# Editing an antibody against a Flavobacteriaceae PH domain-containing protein

The starting design was an antibody Fv, modeled against a set of strands and adjoining loops in a PH domain-containing protein from Flavobacteriaceae.

Target: MEERKKWLDAVEKFRIDINTIVICPHCEKGNLIVNDVAFDESEINKGGERFIECLTCGKFEIVLYRRPPENWYSKNNTNGLS

Starting design: VH: QVQLQESGPGLVKPSETLSLTCTVSGFSIPKHFDHWVRQAPGKGLEWLGVIYPSGRTNYNTPFTSRLTISVDTSKNQFSLKLSSVTAADTAVYYCARYELTRGVHWGQGTLVTVSS VL: EIVLTQSPDFQSVTPKEKVTITCRASQSVEYKLHWYQQKPDQSPKLLIKHADTLDSGIPSRFSGSGSGTDFTLTINSLEAEDAATYYCQQFGDLPETFGQGTKLEIK

Every structure and binding outcome here was computed, and none was measured. Numbering runs sequentially along each chain and follows no antibody scheme.

Heavy-chain F33, Y52 and L100 covered a hydrophobic patch formed by target V37, F51, F60 and I62. Target E49 made hydrogen bonds with both antibody chains, and salt bridges reached target R4, E41, E61 and R66. Each design was compared with the parent sequence, meaning the best design up to that point.

## 1. Heavy-chain P53Y, R56F and T101I

In CDR-H2, P53 grazed target L81, and R56 hydrogen-bonded to the backbone of target T56 and C57. In CDR-H3, T101 lay against target V37, A38, F39, G48 and E49, with a backbone hydrogen bond to E49.

Modeling suggested that these edits loosened binding relative to the parent sequence. The variant could not be placed reliably, so no single edit could be blamed.

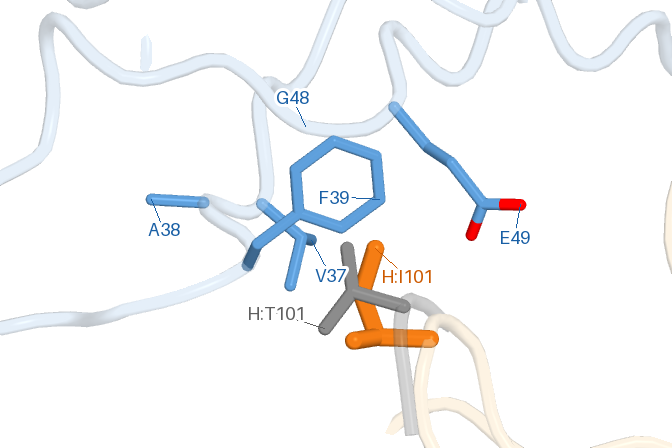
Heavy-chain T101I, with the old side chain gray, the new one orange, and target V37, A38, F39, G48 and E49 blue. The close-ups each come from a single predicted structure, whose polar contacts are dashed; only those that persist from model to model count as bonds in the text.

## 2. Heavy-chain F33S and S54W, light-chain E30I

Heavy-chain F33 rested on target F51, F60 and I62, while S54 had no steady partner. Light-chain E30 formed a salt bridge with target R4 but sat near the like-charged E61.

The combination was predicted to be affinity-reducing. Its placement was uncertain, though stripping a ring from the hydrophobic patch was one plausible cost.

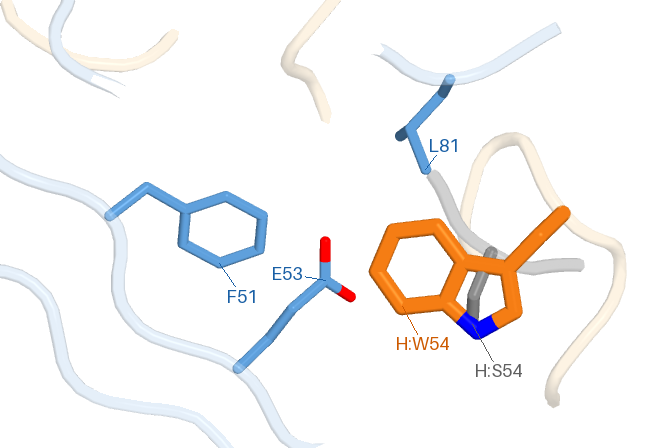
Heavy-chain S54W, laid onto the parent's pose, near target F51, E53 and L81.

## 3. Heavy-chain F33M and P53L, light-chain E30Y

These edits replaced the ring on the hydrophobic patch, the proline near target L81 and the acid paired with target R4.

Here the edits lowered predicted binding. No dependable complex emerged. Flexible methionine may have substituted poorly for a flat ring, but its effect was not isolated.

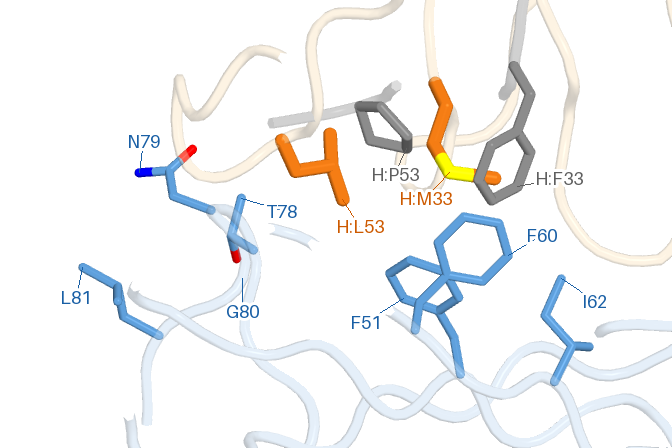
Heavy-chain F33M and P53L with target residues including F51, F60, I62 and L81.

## 4. Heavy-chain K31Y and T101M, light-chain K32H

Heavy-chain K31 touched target N35, and T101 sat against target V37 and E49. Light-chain K32 paired with target E61, close to the positive R4.

Had the binder taken on these edits, the expected result was a loss of binding. The model settled on no clear arrangement, leaving the cause open.

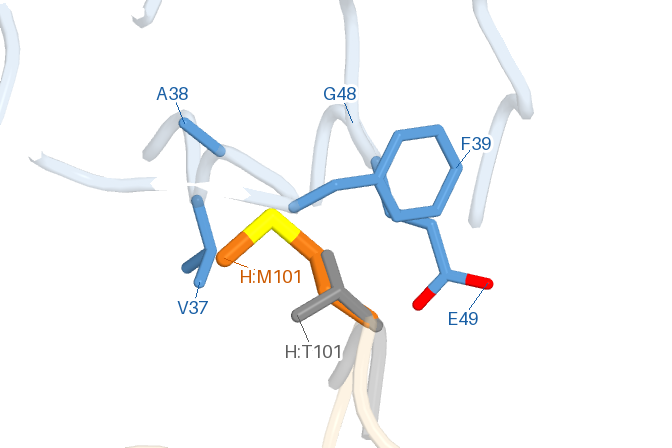
Heavy-chain T101M, laid onto the parent's pose, beside target V37 to F39, G48 and E49.

## 5. Heavy-chain F33W

This edit enlarged the CDR-H1 ring that met target F51, F60 and I62.

The modeled interaction lost strength against the parent sequence. The new contacts were uncertain, but tryptophan was possibly too bulky for a site that accommodated phenylalanine.

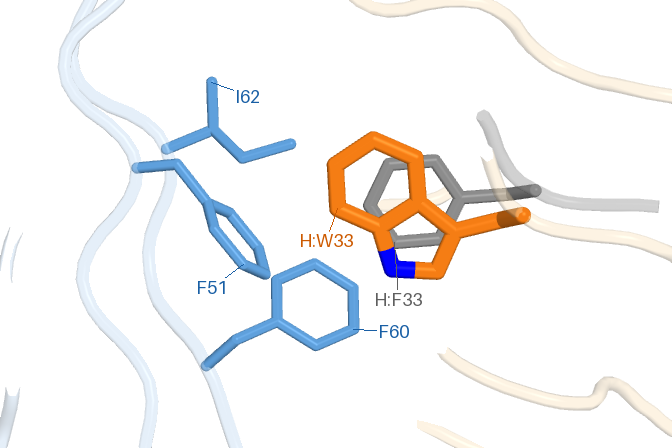
Heavy-chain F33W with target F51, F60 and I62.

## 6. Heavy-chain T101P

Proline replaced the threonine whose backbone bonded to target E49.

The edit was predicted to be a setback. No trustworthy pose showed why. Proline restricts the backbone and lacks an amide hydrogen, and either property could have disturbed this close approach.

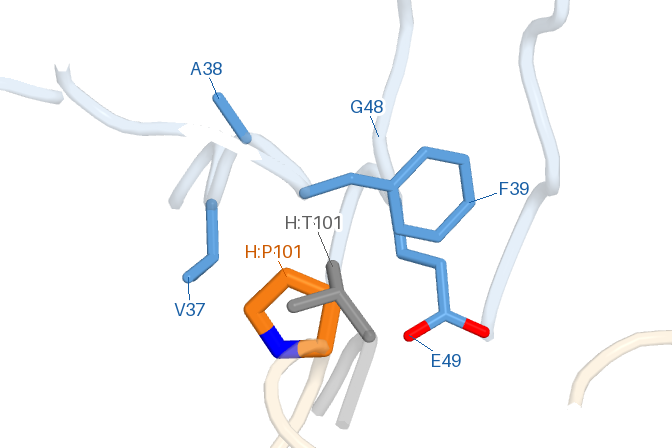
Heavy-chain T101P beside target V37 to F39, G48 and E49.

## 7. Light-chain K32Y

In CDR-L1, K32 lay near both an opposite charge, target E61, and a like charge, target R4.

The model suggested that tyrosine loosened binding. Although the geometry was unresolved, the salt bridge may have been worth more than relief from the repulsion.

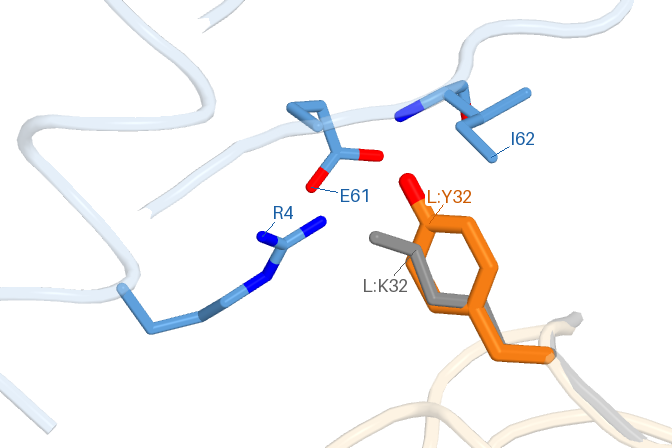
Light-chain K32Y, laid onto the parent's pose, with target R4, E61 and I62.

## 8. Heavy-chain T101G

This edit removed the side chain that pressed against target V37, A38, F39, G48 and E49.

It was computed to be strongly affinity-enhancing and was carried forward. Glycine kept the backbone bond to target E49. Light-chain K49 now reached target F39, light-chain T53 reached target L64, and light-chain E30 no longer sat near target E61.

Threonine had probably acted as a wedge. A side chain can touch many residues and still keep the surrounding surfaces from settling together.

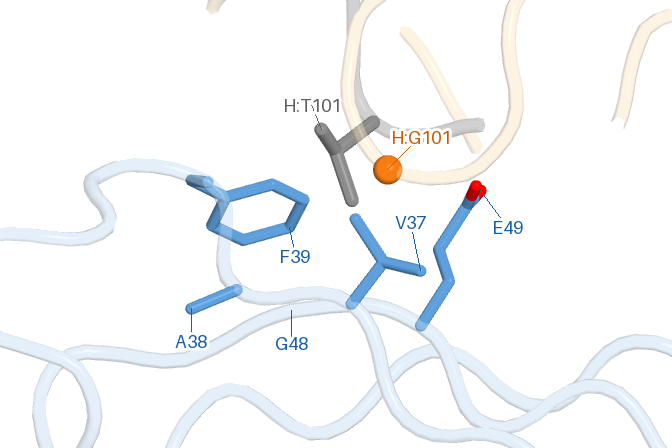
Heavy-chain T101G beside target V37 to F39, G48 and E49.

## 9. Heavy-chain R56N and G101Y, light-chain H50W

Heavy-chain R56 bonded to the target C57 backbone and lay against G58, near the like-charged K59. Heavy-chain G101 and light-chain H50 both bonded to target E49, and H50 also touched target L64.

Here predicted binding fell sharply, and the variant had no reliable placement. Large rings around target E49 may have crowded the interface.

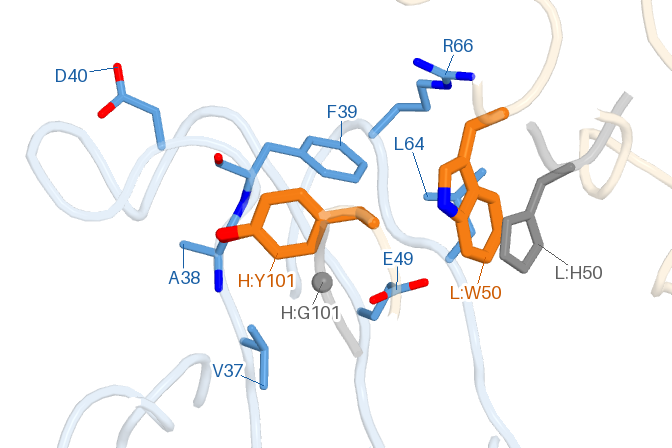
Heavy-chain G101Y and light-chain H50W with target residues including V37, F39, E49, L64 and R66.

## 10. Heavy-chain Y52R, S54V and R102N

Y52 rested on target F60, and S54 brushed target G58. R102 bonded to the target A38 backbone and formed a salt bridge with target E41.

Adopting these edits was expected to cost binding. R52 gained a salt bridge to target E53 and a hydrogen bond to the G58 backbone, while V54 and N102 had no steady partners. The new polar contacts apparently failed to repay what Y52 and R102 had supplied.

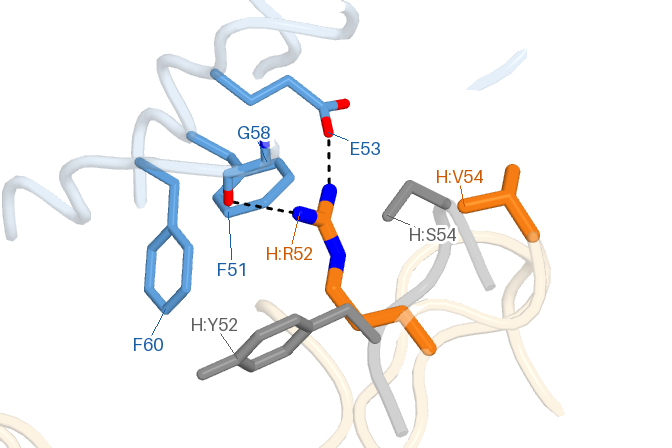
Heavy-chain Y52R and S54V, with the old binder laid onto the new pose, near target F51, E53, G58 and F60.

## 11. Heavy-chain Y98T, light-chain K32N and H50I

Heavy-chain Y98 and light-chain H50 hydrogen-bonded to target E49, while light-chain K32 paired with target E61.

The computed interaction was far weaker than that of the parent sequence. No firm pose was found, but leaving both acids short of partners was a plausible cause, since burying an unpaired carboxylate is costly.

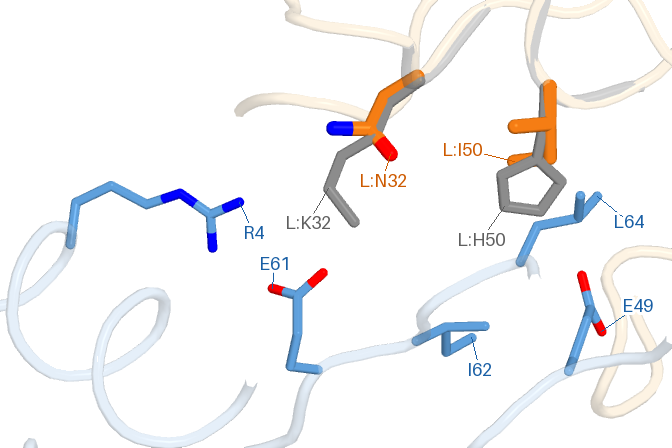
Light-chain H50I and K32N, laid onto the parent's pose, with target R4, E49, E61, I62 and L64.

## 12. Heavy-chain K31I

In the parent sequence, this CDR-H1 lysine leaned on target F51 and formed a salt bridge with target E53.

The edit was a predicted improvement and was kept alongside G101. Isoleucine contacted target N35 and F51. Heavy-chain P53 also reached target F51, and heavy-chain R56 added contacts with target T56 and C57. A branched hydrophobic side chain seemed to suit this edge of the patch well enough to outweigh the lost salt bridge.

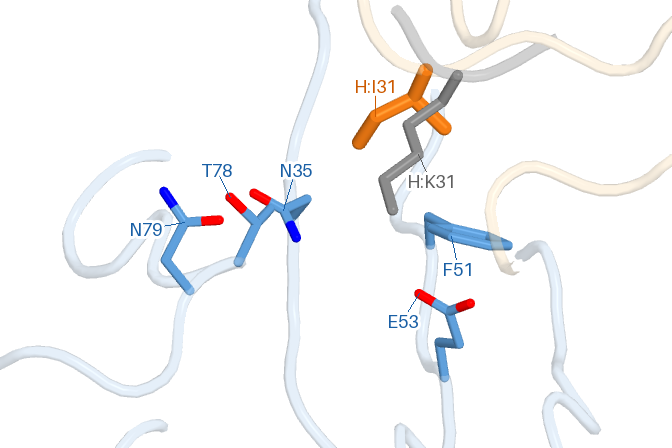
Heavy-chain K31I with target N35, F51, E53, T78 and N79.

## 13. Heavy-chain Y98F

This CDR-H3 edit removed the hydroxyl from a tyrosine that hydrogen-bonded to target E49.

The modeled complex indicated looser binding than in the parent sequence. F98 found no steady partner, and the contacts just gained by heavy-chain P53 and R56 disappeared. In this background, the hydrogen bond was apparently surrendered without compensation.

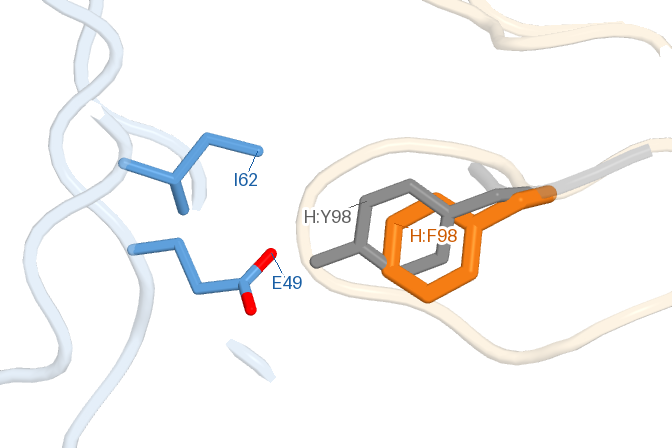
Heavy-chain Y98F with target E49 and I62.

## 14. Heavy-chain P53Y, R56Y and Y98F

P53 touched target F51, R56 bonded to the backbone of target T56 and C57, and Y98 bonded to target E49.

The set was predicted to be affinity-enhancing, and all three edits entered the parent sequence. Y53 lay against target F51 and E53 and hydrogen-bonded to E53. Y56 bonded to the target T56 backbone and covered C57 and G58. F98 now touched target I62, whose backbone gained a bond from light-chain K32.

Because Y98F alone had been unfavorable, the CDR-H2 edits probably either outweighed its cost or changed how it fitted.

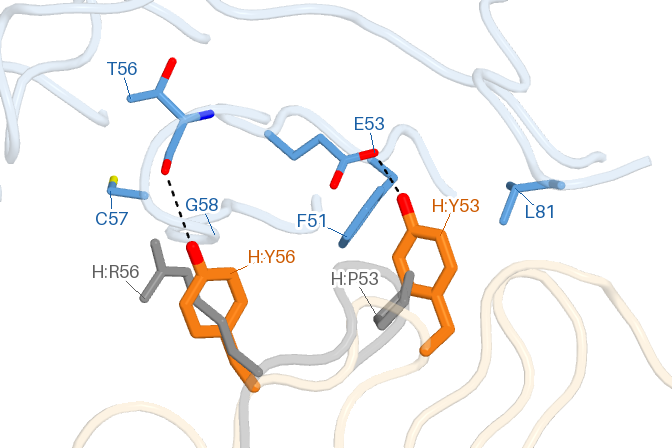
Heavy-chain R56Y and P53Y with target F51, E53, T56, C57, G58 and L81.

## 15. Heavy-chain Y56I

Isoleucine replaced the tyrosine lying along target T56, C57 and G58.

Here predicted binding held about steady, and the parent sequence retained Y56. Isoleucine only skimmed target C57 and G58, which suggested that the tyrosine's ring and hydrogen bond contributed little net benefit.

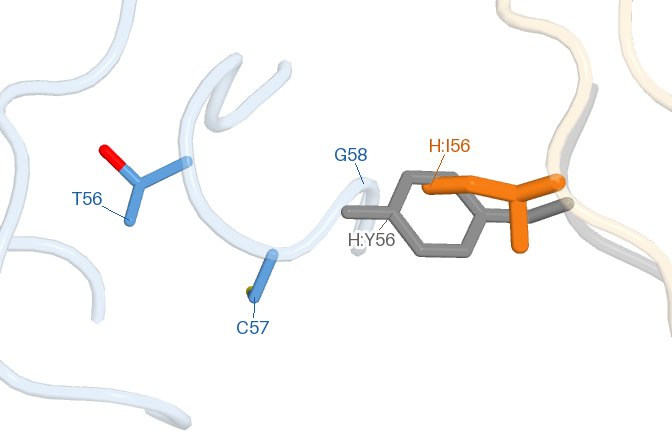
Heavy-chain Y56I with target T56, C57 and G58.

## 16. Heavy-chain Y56R, G101A and V104T

Y56 contacted target T56 to G58, G101 bonded to target E49, and V104 had no lasting target contact.

With these edits, the expected result was a loss of binding. R56 sat near the positive target K59, while A101 kept the backbone bond and pressed against target V37, F39, G48 and E49. The pose shifted. Despite some new contacts elsewhere, heavy-chain F33 lost target F51 and I62, and heavy-chain F98 also lost I62. Charge repulsion and renewed crowding could both have contributed.

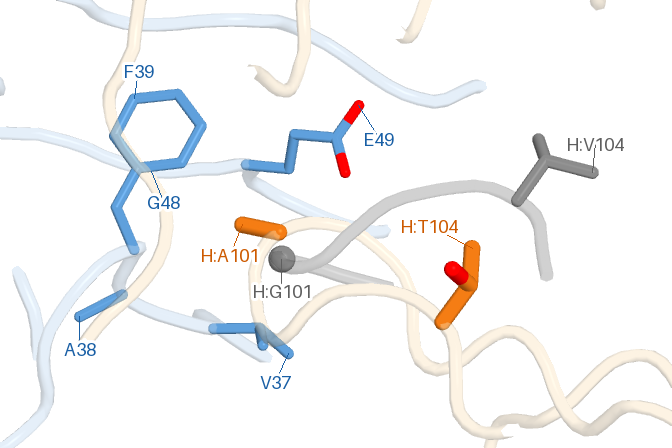
Heavy-chain G101A and V104T with target V37 to F39, G48 and E49.

## 17. Heavy-chain Y53I, light-chain K32I and K49Y

Heavy-chain Y53 engaged target F51 and E53. Light-chain K32 held target E61 and the I62 backbone, and light-chain K49, a framework residue, touched target F39.

The modeled interaction lost much of its strength against the parent sequence. Removing polar contacts from both chains may have mattered, but the structure was too uncertain to apportion the loss.

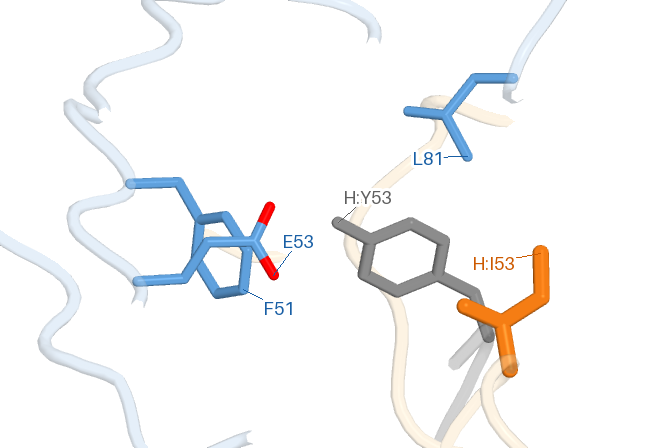
Heavy-chain Y53I, laid onto the parent's pose, with target F51, E53 and L81.

## 18. Heavy-chain G101T

This edit restored the starting threonine where glycine made only a backbone bond to target E49.

It was a predicted setback. Threonine kept that bond and regained its old contacts, but the pose shifted. Heavy-chain F33 lost target F60 and I62, and heavy-chain I31 traded target F51 for V37. This isolated edit supported the idea that a side chain here pushed the binder out of its preferred fit.

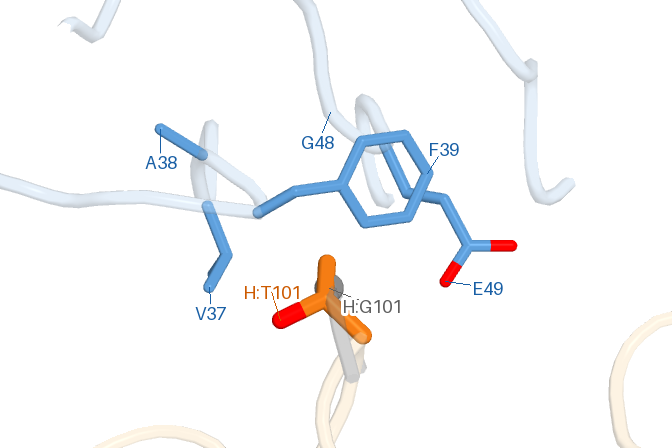
Heavy-chain G101T beside target V37 to F39, G48 and E49.

## The final design and what the target favored

Design 14 was the best overall, with predicted binding far better than at the start. It carried heavy-chain K31I, P53Y, R56Y, Y98F and T101G, and its light chain was unchanged.

Final design: VH: QVQLQESGPGLVKPSETLSLTCTVSGFSIPIHFDHWVRQAPGKGLEWLGVIYYSGYTNYNTPFTSRLTISVDTSKNQFSLKLSSVTAADTAVYYCARFELGRGVHWGQGTLVTVSS VL: EIVLTQSPDFQSVTPKEKVTITCRASQSVEYKLHWYQQKPDQSPKLLIKHADTLDSGIPSRFSGSGSGTDFTLTINSLEAEDAATYYCQQFGDLPETFGQGTKLEIK

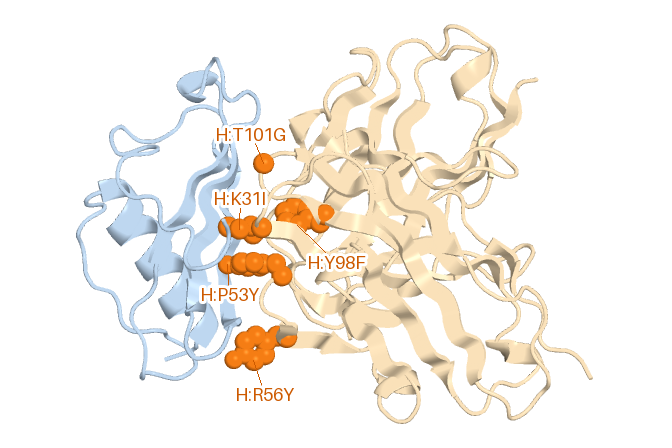
The whole final complex, with the target pale blue, the binder pale orange, and side chains that differ from the start as orange spheres.

The predictions favored hydrophobic cover over target V37, F51, F60 and I62, supplied by heavy-chain I31, F33, Y52, Y53, F98 and L100. Single edits supported isoleucine over lysine at position 31 and phenylalanine over tryptophan at 33. Phenylalanine at 98 was favored only in company with the CDR-H2 edits, while position 56 accepted tyrosine or isoleucine about equally. The clearest preference was for glycine at heavy-chain 101, which offered target E49 a backbone bond without added bulk.

Around that center, the favored designs kept complementary polar partners: heavy-chain R102 for target E41, and light-chain E30, K32, H50 and D52 for target R4, E61, E49 and R66, respectively. Of these, only K32 was edited alone. The predictions argued against adding a side chain at heavy-chain 101, replacing heavy-chain F33, or exchanging light-chain K32 for an uncharged residue.